# A nanobody against deoxyribose-phosphate aldolase

A protein surface that mixes oily side chains, charged groups and exposed backbone is awkward to bind, because each polar group that a binder strips of water needs a new partner. This site, on 2-deoxyribose-5-phosphate aldolase from Weissella hellenica, posed that problem across several loops, helices and strands.

Target sequence: MDLNHFLEHTTLNRAASKQEVDQVVKEARDNHFYSVVVNSKWVSYVSKQLLLSPVKTICMITTDATNDKIIEVNEAIENGAEELSVLLNIDELKAGHYEIVYAEINALVATAHQAGTLLTVMIATDCLTDKEIVTASQIIADTNADCKKIKIIGNIQNTIEAETMIAIGAERVGANDSMAIIGKA

Starting nanobody: QVQLVESGGGPVEAGGSLRLSCAASGRTFSSYAMAWFRQAPGKEREFLSVLKGLFQPESIADSVKGRFTMSRDPAKITVYLQMNGLKPEDTAVYYCAAMDRRSRAPPDDPDGYDDWGQGTQVTVSS

Folding the sequences together gives this model.
């Protein structure tokens, strides 16, 4: 298994320096990670650094309200994001408002697809029970989101943990410390 | 799969200009990275330019930078290659190609492109 191709190398610190972002980009290119994941502030810069690289520029959508997420999606696309990643709406999931979760995901997907950009949903497994993860996975599977399988983010620190997530169905694994996961930290 | 049809090639005198078009049809055209390559007789395919999305700037090969410009018209699902200041060494078959955005291949690697047009001949006379 080429673990590196499943890893989404993530830096979401809004106070990150250019040098920190450059290091993340270099690490992703040198190790052939699937992507670099940044907040909207860094999308334009990172996109330009990756133009001839197979590594994808992904924007993590961080706003809360659906309408604000749609605005953020459009801005990220305009700045060069190749994919959008959104965290599952945990508050609505835990409240049992599954139609709201479903409708939000599909509204965001429709926005991204209109511009020819992919949108995927990330499950923050550290925040959910096993039952909630199964429910979230079922909801995501019924949407038009672009992962065939789920994306996982959590406290994943080594090769074994990452491979375990992939073996149980994760299509991609988001991590701040992808170098530690591949044993190069 | 996307079908690609190039047009606009032909003979041209050195210093002249041509505009190549690539009409794309099929599912999810906007989900593909679109590129131009060329192949001169006896040579390997050469990367010229790529557009990875509707809003991303083109990436263009140094050998043609300043003379060639790639653009797209999303309303017509068409990409263009504007070629100015043509030289005899630009004589080649020019290809349009498409790569799925999920691909892990470099955008300048012809082996990463699954869909190719038939090519259009550009011949630049001295």
């Amino acid at each position: 298994m080429d673990l590196n191709h499943f890893l989404e190398h993530t830096t979401l610190n809004r106070a990150a320096s250019k040098q920190e972002v450059d290091q993340v980009v270099k690490e992703a290119r040198d190790n052939h990670f699937y992507s670099v994941v940044v907040n909207s502030k860094w999308v334009s810069y990172v996109s330009k650094q990756l133009l001839l690289s197979p590594v994808k520029t992904i924007c993590m959508i961080t706003t809360d309200a659906t309408n604000d997420k749609i605005i953020e999606v459009n801005e990220a696309i305009e700045n060069g994001a190749e994919e959008l990643s959104v965290l599952l709406n945990i508050d609505e999931l835990k409240a049992g408002h599954y139609e709201i979760v479903y409708a939000e995901i599909n509204a965001l997907v429709a926005t991204a697809h209109q511009a020819g950009t992919l949108l995927t949903v990330m499950i923050a497994t550290d925040c959910l029970t096993d039952k909630e993860i199964v429910t979230a996975s079922q909801i995501i599977a019924d949407t038009n989101a672009d992962c065939k399988k789920i994306k996982i983010i959590g406290n994943i620190q080594n090769t074994i943990e990452a491979e375990t997530m992939i073996a149980i169905g994760a299509e991609r694994v988001g991590a701040n410390d992808s170098m530690a996961i591949i044993g190069k930290a | 799969q996307v079908q690609l049809v190039e047009s606009g090639g032909g003979p041209v005198e050195a210093g002249g200009s041509l505009r190549l078009s690539c009409a794309a049809s099929g599912r999810t055209f906007s989900s593909y990275a679109m590129a131009w390559f060329r192949q001169a007789p006896g040579k390997e395919r050469e990367f010229l330019s790529v557009l990875k999305g509707l809003f991303q700037p083109e990436s263009i090969a140094d050998s043609v930078k300043g003379r060639f410009t790639m653009s797209r018209d999303p309303a017509k699902i068409t990409v263009y290659l504007q070629m100015n200041g043509l030289k005899p060494e630009d004589t080649a078959v020019y290809y349009c190609a498409a790569m799925d955005r999920r691909s892990r291949a470099p955008p300048d690697d012809p082996d990463g492109y699954d869909d190719w047009g038939q090519g259009t001949q550009v011949t630049v006379s001295s």

Residues are numbered sequentially along each chain, without an antibody numbering scheme. All structures and outcomes were computed, and none was confirmed by experiment. Each step altered the reference, meaning the best design up to that point, and was compared with it.

## The binder's CDR loops

The starting design had no reliable modelled position on the target, so its residues had no contacts that could be trusted. Step 1 changed proline 107 to alanine in CDR3. Predicted binding was weaker, and the pose stayed uncertain. Removing the ring may have loosened the loop.

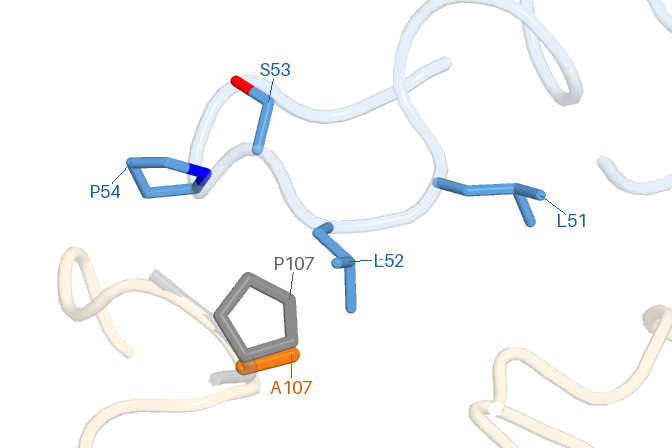
Proline 107 to alanine near target Leu51 to Pro54, with the old side chain gray, the new one orange and target residues blue. Only one of the repeated predictions is pictured each time, with dashes for its possible hydrogen bonds; only those that persist from model to model count as bonds in the text.

Step 2 changed proline 57 to tyrosine in CDR2 and proline 107 to leucine, neither proline having a known partner. The pair was predicted to diminish binding. No dependable pose emerged, and the two effects could not be separated.

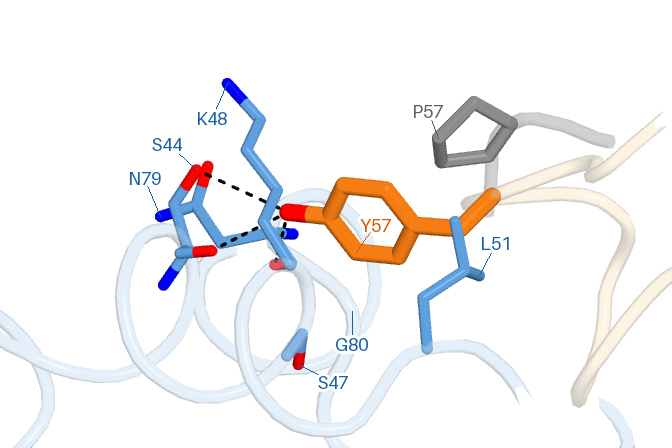
Proline 57 to tyrosine, with target Ser47, Lys48, Leu51 and Gly80.

Step 3 changed proline 57 to isoleucine alone. This variant was expected to be a weaker binder, again without a settled pose. A bulky, branched side chain may have suited this part of CDR2 poorly.

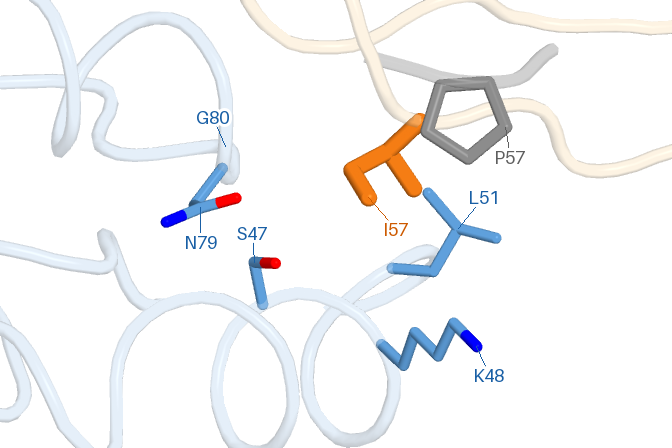
Proline 57 to isoleucine, with target Ser47, Lys48, Leu51 and Gly80.

Step 4 changed serine 31 to asparagine in CDR1 and leucine 54 to tryptophan in CDR2, both without established contacts. Predicted binding weakened. Both side chains had grown, but there was no firm pose to show whether size was the cause.

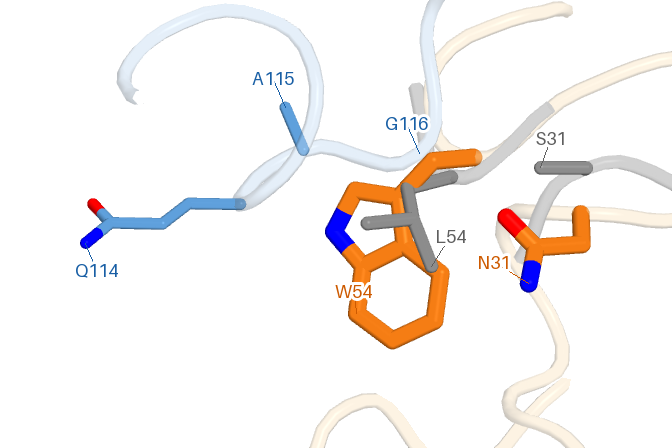
Leucine 54 to tryptophan and serine 31 to asparagine, with target Gln114, Ala115 and Gly116.

Step 5 changed arginine 102 to tryptophan, trading a CDR3 charge with no known partner for a large ring. The change was predicted to diminish binding, and the uncertain pose left the reason open.

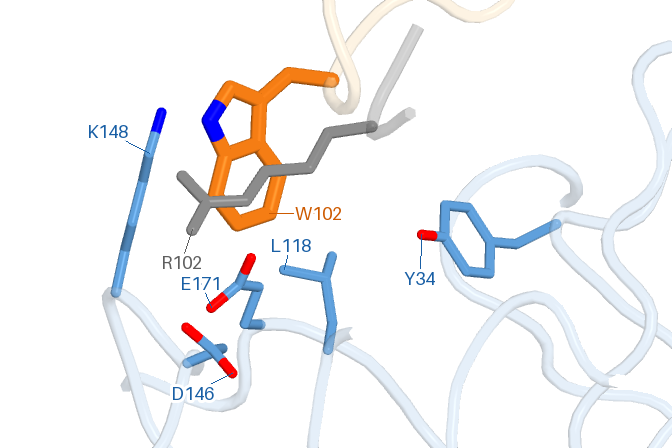
Arginine 102 to tryptophan, with target Tyr34, Leu118, Asp146 and Glu171.

## CDR3 and the neighbouring loops

Step 6 returned to CDR3 and changed proline 107 to phenylalanine. Predicted binding was weaker, with no reliable placement. Alanine and phenylalanine had now each fared worse alone, suggesting that proline's constraint on the backbone mattered more than size.

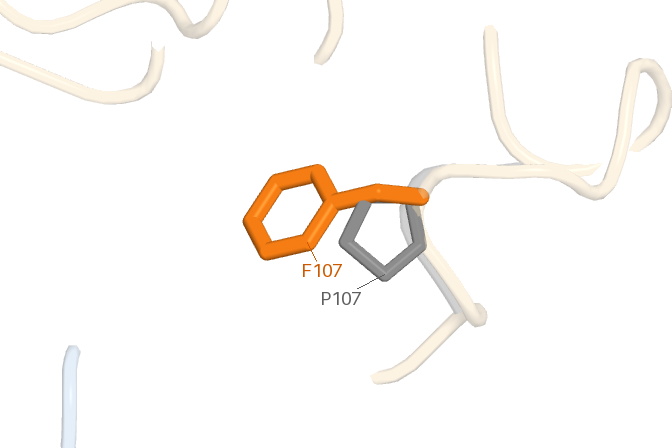
Proline 107 to phenylalanine, with the old binder laid onto the new pose and no target residue close enough to draw.

Step 7 changed valine 50 to aspartate in CDR2 and arginine 104 to threonine in CDR3, neither with defined contacts. A weaker binder was expected from this pair. The pose remained unresolved, so the loss could not be traced to either change.

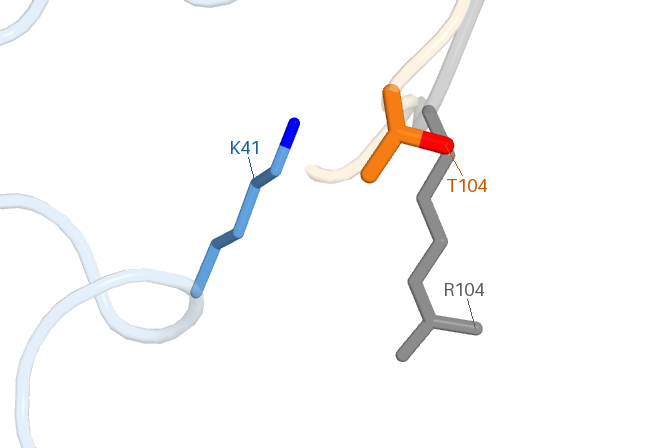
Arginine 104 to threonine near target Lys41, with the old binder laid onto the new pose.

Step 8 changed arginine 101 to serine and proline 106 to valine, two more CDR3 residues without known partners. Predicted binding was about the same, and the pose was still uncertain. The starting design remained the reference.

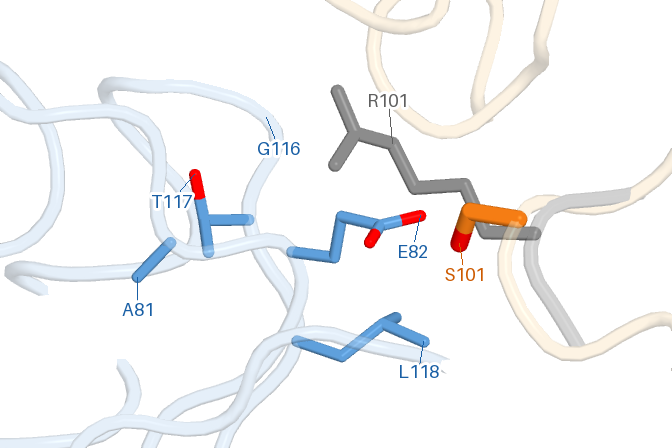
Arginine 101 to serine, with target Glu82, Gly116, Thr117 and Leu118.

Step 9 changed proline 106 to tryptophan on its own, again with no prior contacts to go by. Predicted binding was stronger, and this design became the reference. The nanobody now had a credible pose, with Trp106 resting on target Ser53 and Pro54. Aromatic rings stack well against proline, and the broad indole probably offered an anchoring surface that neither proline nor valine could supply.

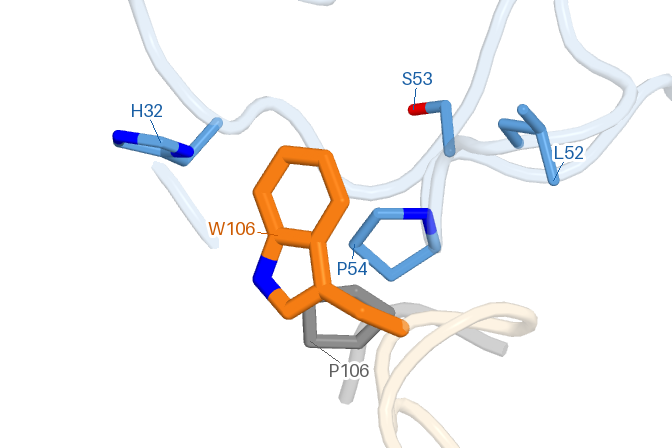
Proline 106 to tryptophan, with target His32, Leu52, Ser53 and Pro54.

Step 10 changed serine 30 to arginine in CDR1, along with alanine 105 to valine and proline 107 to methionine in CDR3. Ser30 had grazed target Ala115 and Gly116, Ala105 had brushed target Pro54, and Pro107 had lain against target Leu52 and Ser53. Predicted binding held level, and the changes were not kept. Arg30 found no lasting partner, and Val105 still only skimmed Pro54. Met107 touched Leu52 and formed a backbone-to-backbone hydrogen bond with it, which proline, lacking an amide hydrogen, cannot donate. That gain may have been offset by lost packing, at Ser53 and between binder Arg104 and target Tyr34.

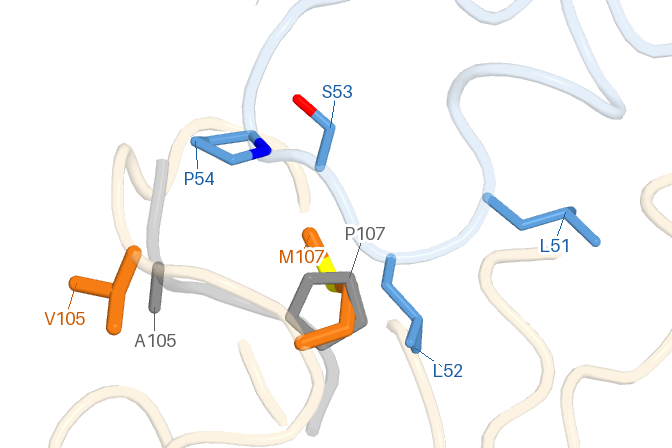
Proline 107 to methionine and alanine 105 to valine, with target Leu51 to Pro54.

## The surface around target Glu82 and Gly116

Step 11 changed lysine 52 to tyrosine and phenylalanine 55 to histidine in CDR2, and arginine 101 to phenylalanine in CDR3. Lys52 had made a salt bridge with target Glu82, hydrogen bonded to the backbone of Leu50 and Ser53, and leaned on Leu51. Phe55 had covered target Ile77 and Glu78, while Arg101 had hydrogen bonded to the backbone of target Gly116. Predicted binding was far weaker, and the pose was no longer reliable. Tyrosine could not replace lysine's charge or its several hydrogen bonds, a plausible cause, although the other two changes may have contributed.

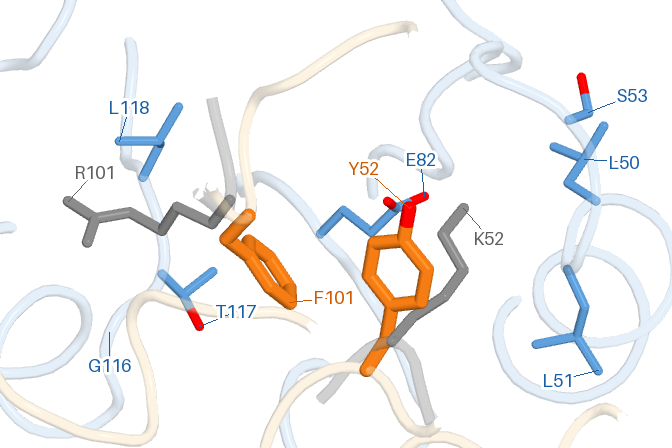
Lysine 52 to tyrosine and arginine 101 to phenylalanine near target Leu50, Ser53, Glu82 and Gly116, with the variant laid onto the earlier pose.

Step 12 changed serine 30 to tryptophan, where the serine had only just reached target Ala115 and Gly116. Predicted binding was essentially unchanged, so the reference stood. Trp30 sat more fully on those same two residues, but covering such small groups apparently added little.

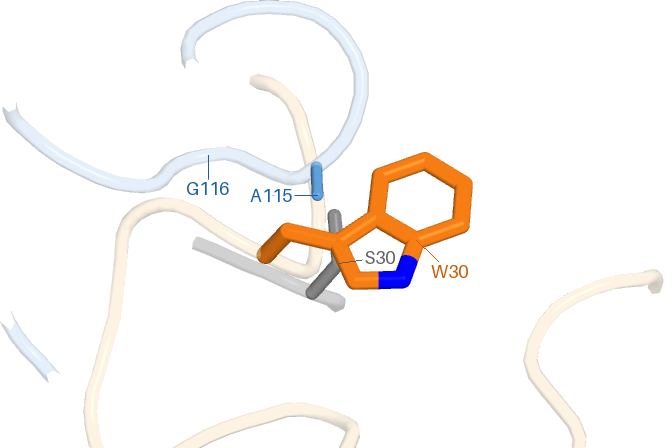
Serine 30 to tryptophan, with target Ala115 and Gly116.

Step 13 changed valine 50 to threonine and lysine 52 to arginine. Val50 had lightly touched target Leu52, and Lys52 had linked target Glu82 with the Leu50 to Ser53 stretch. The variant was expected to bind about as well as the reference and was set aside. Thr50 made no persistent contact. Arg52 kept the salt bridge and both backbone hydrogen bonds and added one to target Val55, but it lost the packing on Leu51 and came near the positive target Lys56. Elsewhere, binder Ser30 settled on Gly116, Arg101 met Leu118, and Arg102 approached the like-charged Arg172. Gains and costs may have cancelled, and either positive side chain seemed able to serve at position 52.

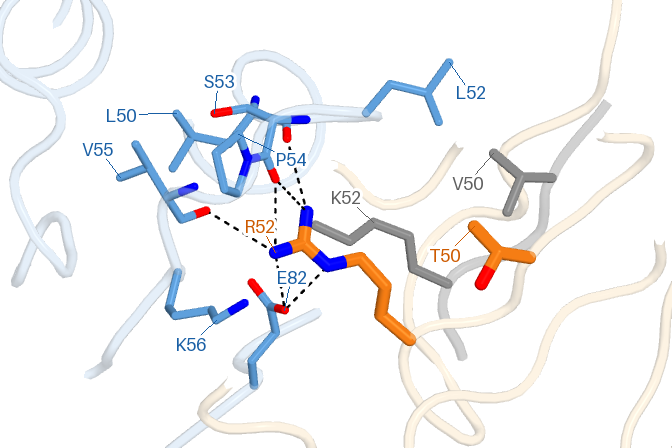
Lysine 52 to arginine and valine 50 to threonine, with target Leu50, Ser53, Val55, Lys56 and Glu82.

## Contacts from target Tyr34 to Leu118

Step 14 changed phenylalanine 55 to tyrosine and arginine 104 to methionine. Phe55 had rested on the target helix at Ile77 and Glu78, and Arg104 on target Tyr34. Together the changes were predicted to boost binding, and both entered the reference. Tyr55 kept the same partners, while Met104 nestled among target His5, Tyr34 and Pro54. Binder Ser30 also gained packing on Gly116, as did Lys52 on Glu82, and Gln56 gained a hydrogen bond to the Ala81 backbone. A flexible, uncharged methionine plausibly suited that cluster of rings, but neither change was tested alone.

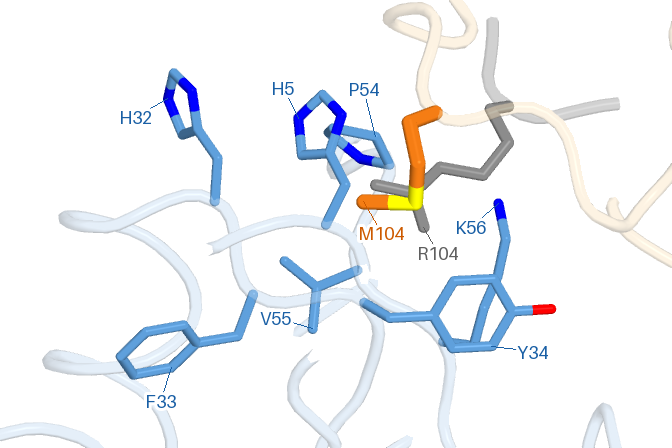
Arginine 104 to methionine, with target His5, Tyr34, Pro54 and Lys56.

Step 15 changed lysine 52 to tyrosine, glutamine 56 to tryptophan and proline 107 to tryptophan. Lys52 had held its network around target Glu82. Gln56 had touched target Gly80 and hydrogen bonded to the backbone there and at Ala81, while Pro107 had lain along target Leu52 to Pro54. A much weaker binder was expected, and no trustworthy pose remained. Three large rings may have crowded the interface while removing polar links. Both variants carrying Tyr52 had lost their pose, which cast suspicion on that change without isolating it.

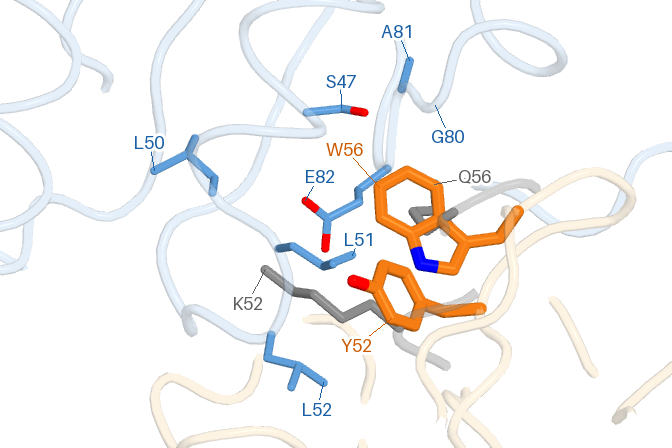
Glutamine 56 to tryptophan and lysine 52 to tyrosine, with target Leu50, Leu51, Gly80, Ala81 and Glu82.

Step 16 changed serine 103 to asparagine in CDR3, where the serine's backbone had hydrogen bonded to target Lys56. This was predicted to diminish binding, and the serine was retained. Asn103 had no stable contact. Binder Arg101 and Gln56 also lost their hydrogen bonds to Gly116 and Ala81, and Lys52 lost its packing on Glu82. Since the serine's bond had come from the backbone, the larger side chain probably acted indirectly, by shifting the loop.

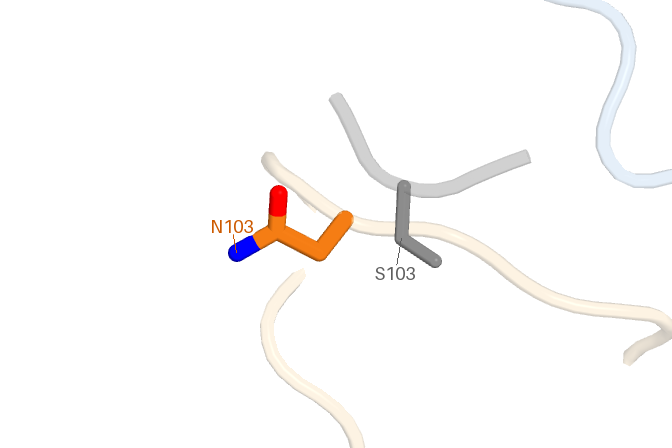
Serine 103 to asparagine, with no target residue close enough to draw.

Step 17 changed serine 30 to tyrosine, proline 57 to alanine and glutamate 58 to aspartate. Ser30 had sat on target Gly116, while in CDR2 Pro57 had pressed on target Leu51 and Glu58 had grazed it. Predicted binding was far stronger, and all three changes were carried forward. Tyr30 spread across target His113, Gly116, Thr117 and Leu118, a wider patch than tryptophan had reached. Ala57 only brushed Leu51, and Asp58 had no regular partner. Binder Val50 and framework Ile60 now closed on Leu51, with Ile60 also meeting Leu52, while Gln56 let go of Gly80 and Ala81. The tyrosine's reach and a repacking allowed by the smaller CDR2 residues could each have helped, and their shares were unknown.

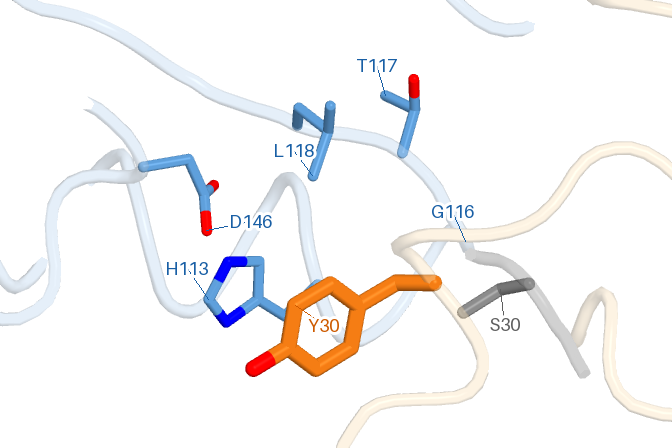
Serine 30 to tyrosine, with target His113, Gly116, Thr117 and Leu118.

## The whole interface

The design from step 17 was the best overall, with a confidently modelled interface and far stronger predicted binding than the start. It carried the new residues Tyr30, Tyr55, Ala57, Asp58, Met104 and Trp106.

Final nanobody: QVQLVESGGGPVEAGGSLRLSCAASGRTFYSYAMAWFRQAPGKEREFLSVLKGLYQADSIADSVKGRFTMSRDPAKITVYLQMNGLKPEDTAVYYCAAMDRRSMAWPDDPDGYDDWGQGTQVTVSS

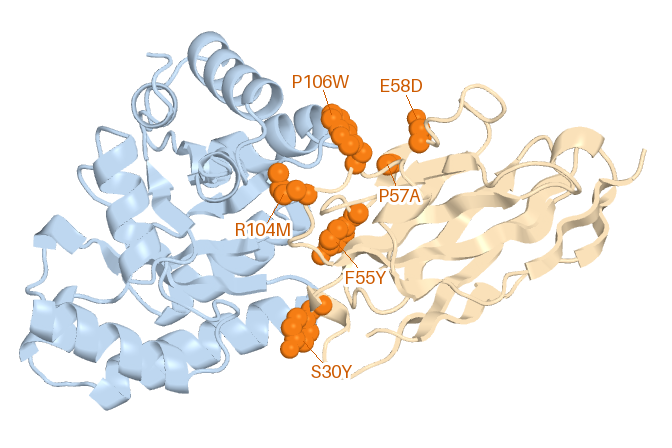
The final complex, with the target pale blue, the binder pale orange and side chains that differ from the start as orange spheres.

The predictions favored nonpolar cover for the target's Leu51 to Pro54 loop. Binder Phe47, Val50 and Ile60 met its leucines, Pro107 ran along it, and Trp106 lay on Pro54, the one change shown alone to strengthen predicted binding. At the edges, the favored designs had methionine at 104 against target His5 and Tyr34, an aromatic ring at 55 on Ile77 and Glu78, and tyrosine at 30 from His113 to Leu118.

Among the polar contacts, the predictions favored a positive side chain at binder position 52, pairing with target Glu82 and the nearby backbone, and a small serine at 103, whose backbone bonded to target Lys56. Binder Arg72, Arg101 and Arg102 supplied hydrogen bonds to the backbone of target Ala115, Gly116 and Asp146, respectively. The changes to avoid, by these predictions, were asparagine at 103, tryptophan at 102, isoleucine at 57, alanine or phenylalanine at 107, and probably tyrosine at 52.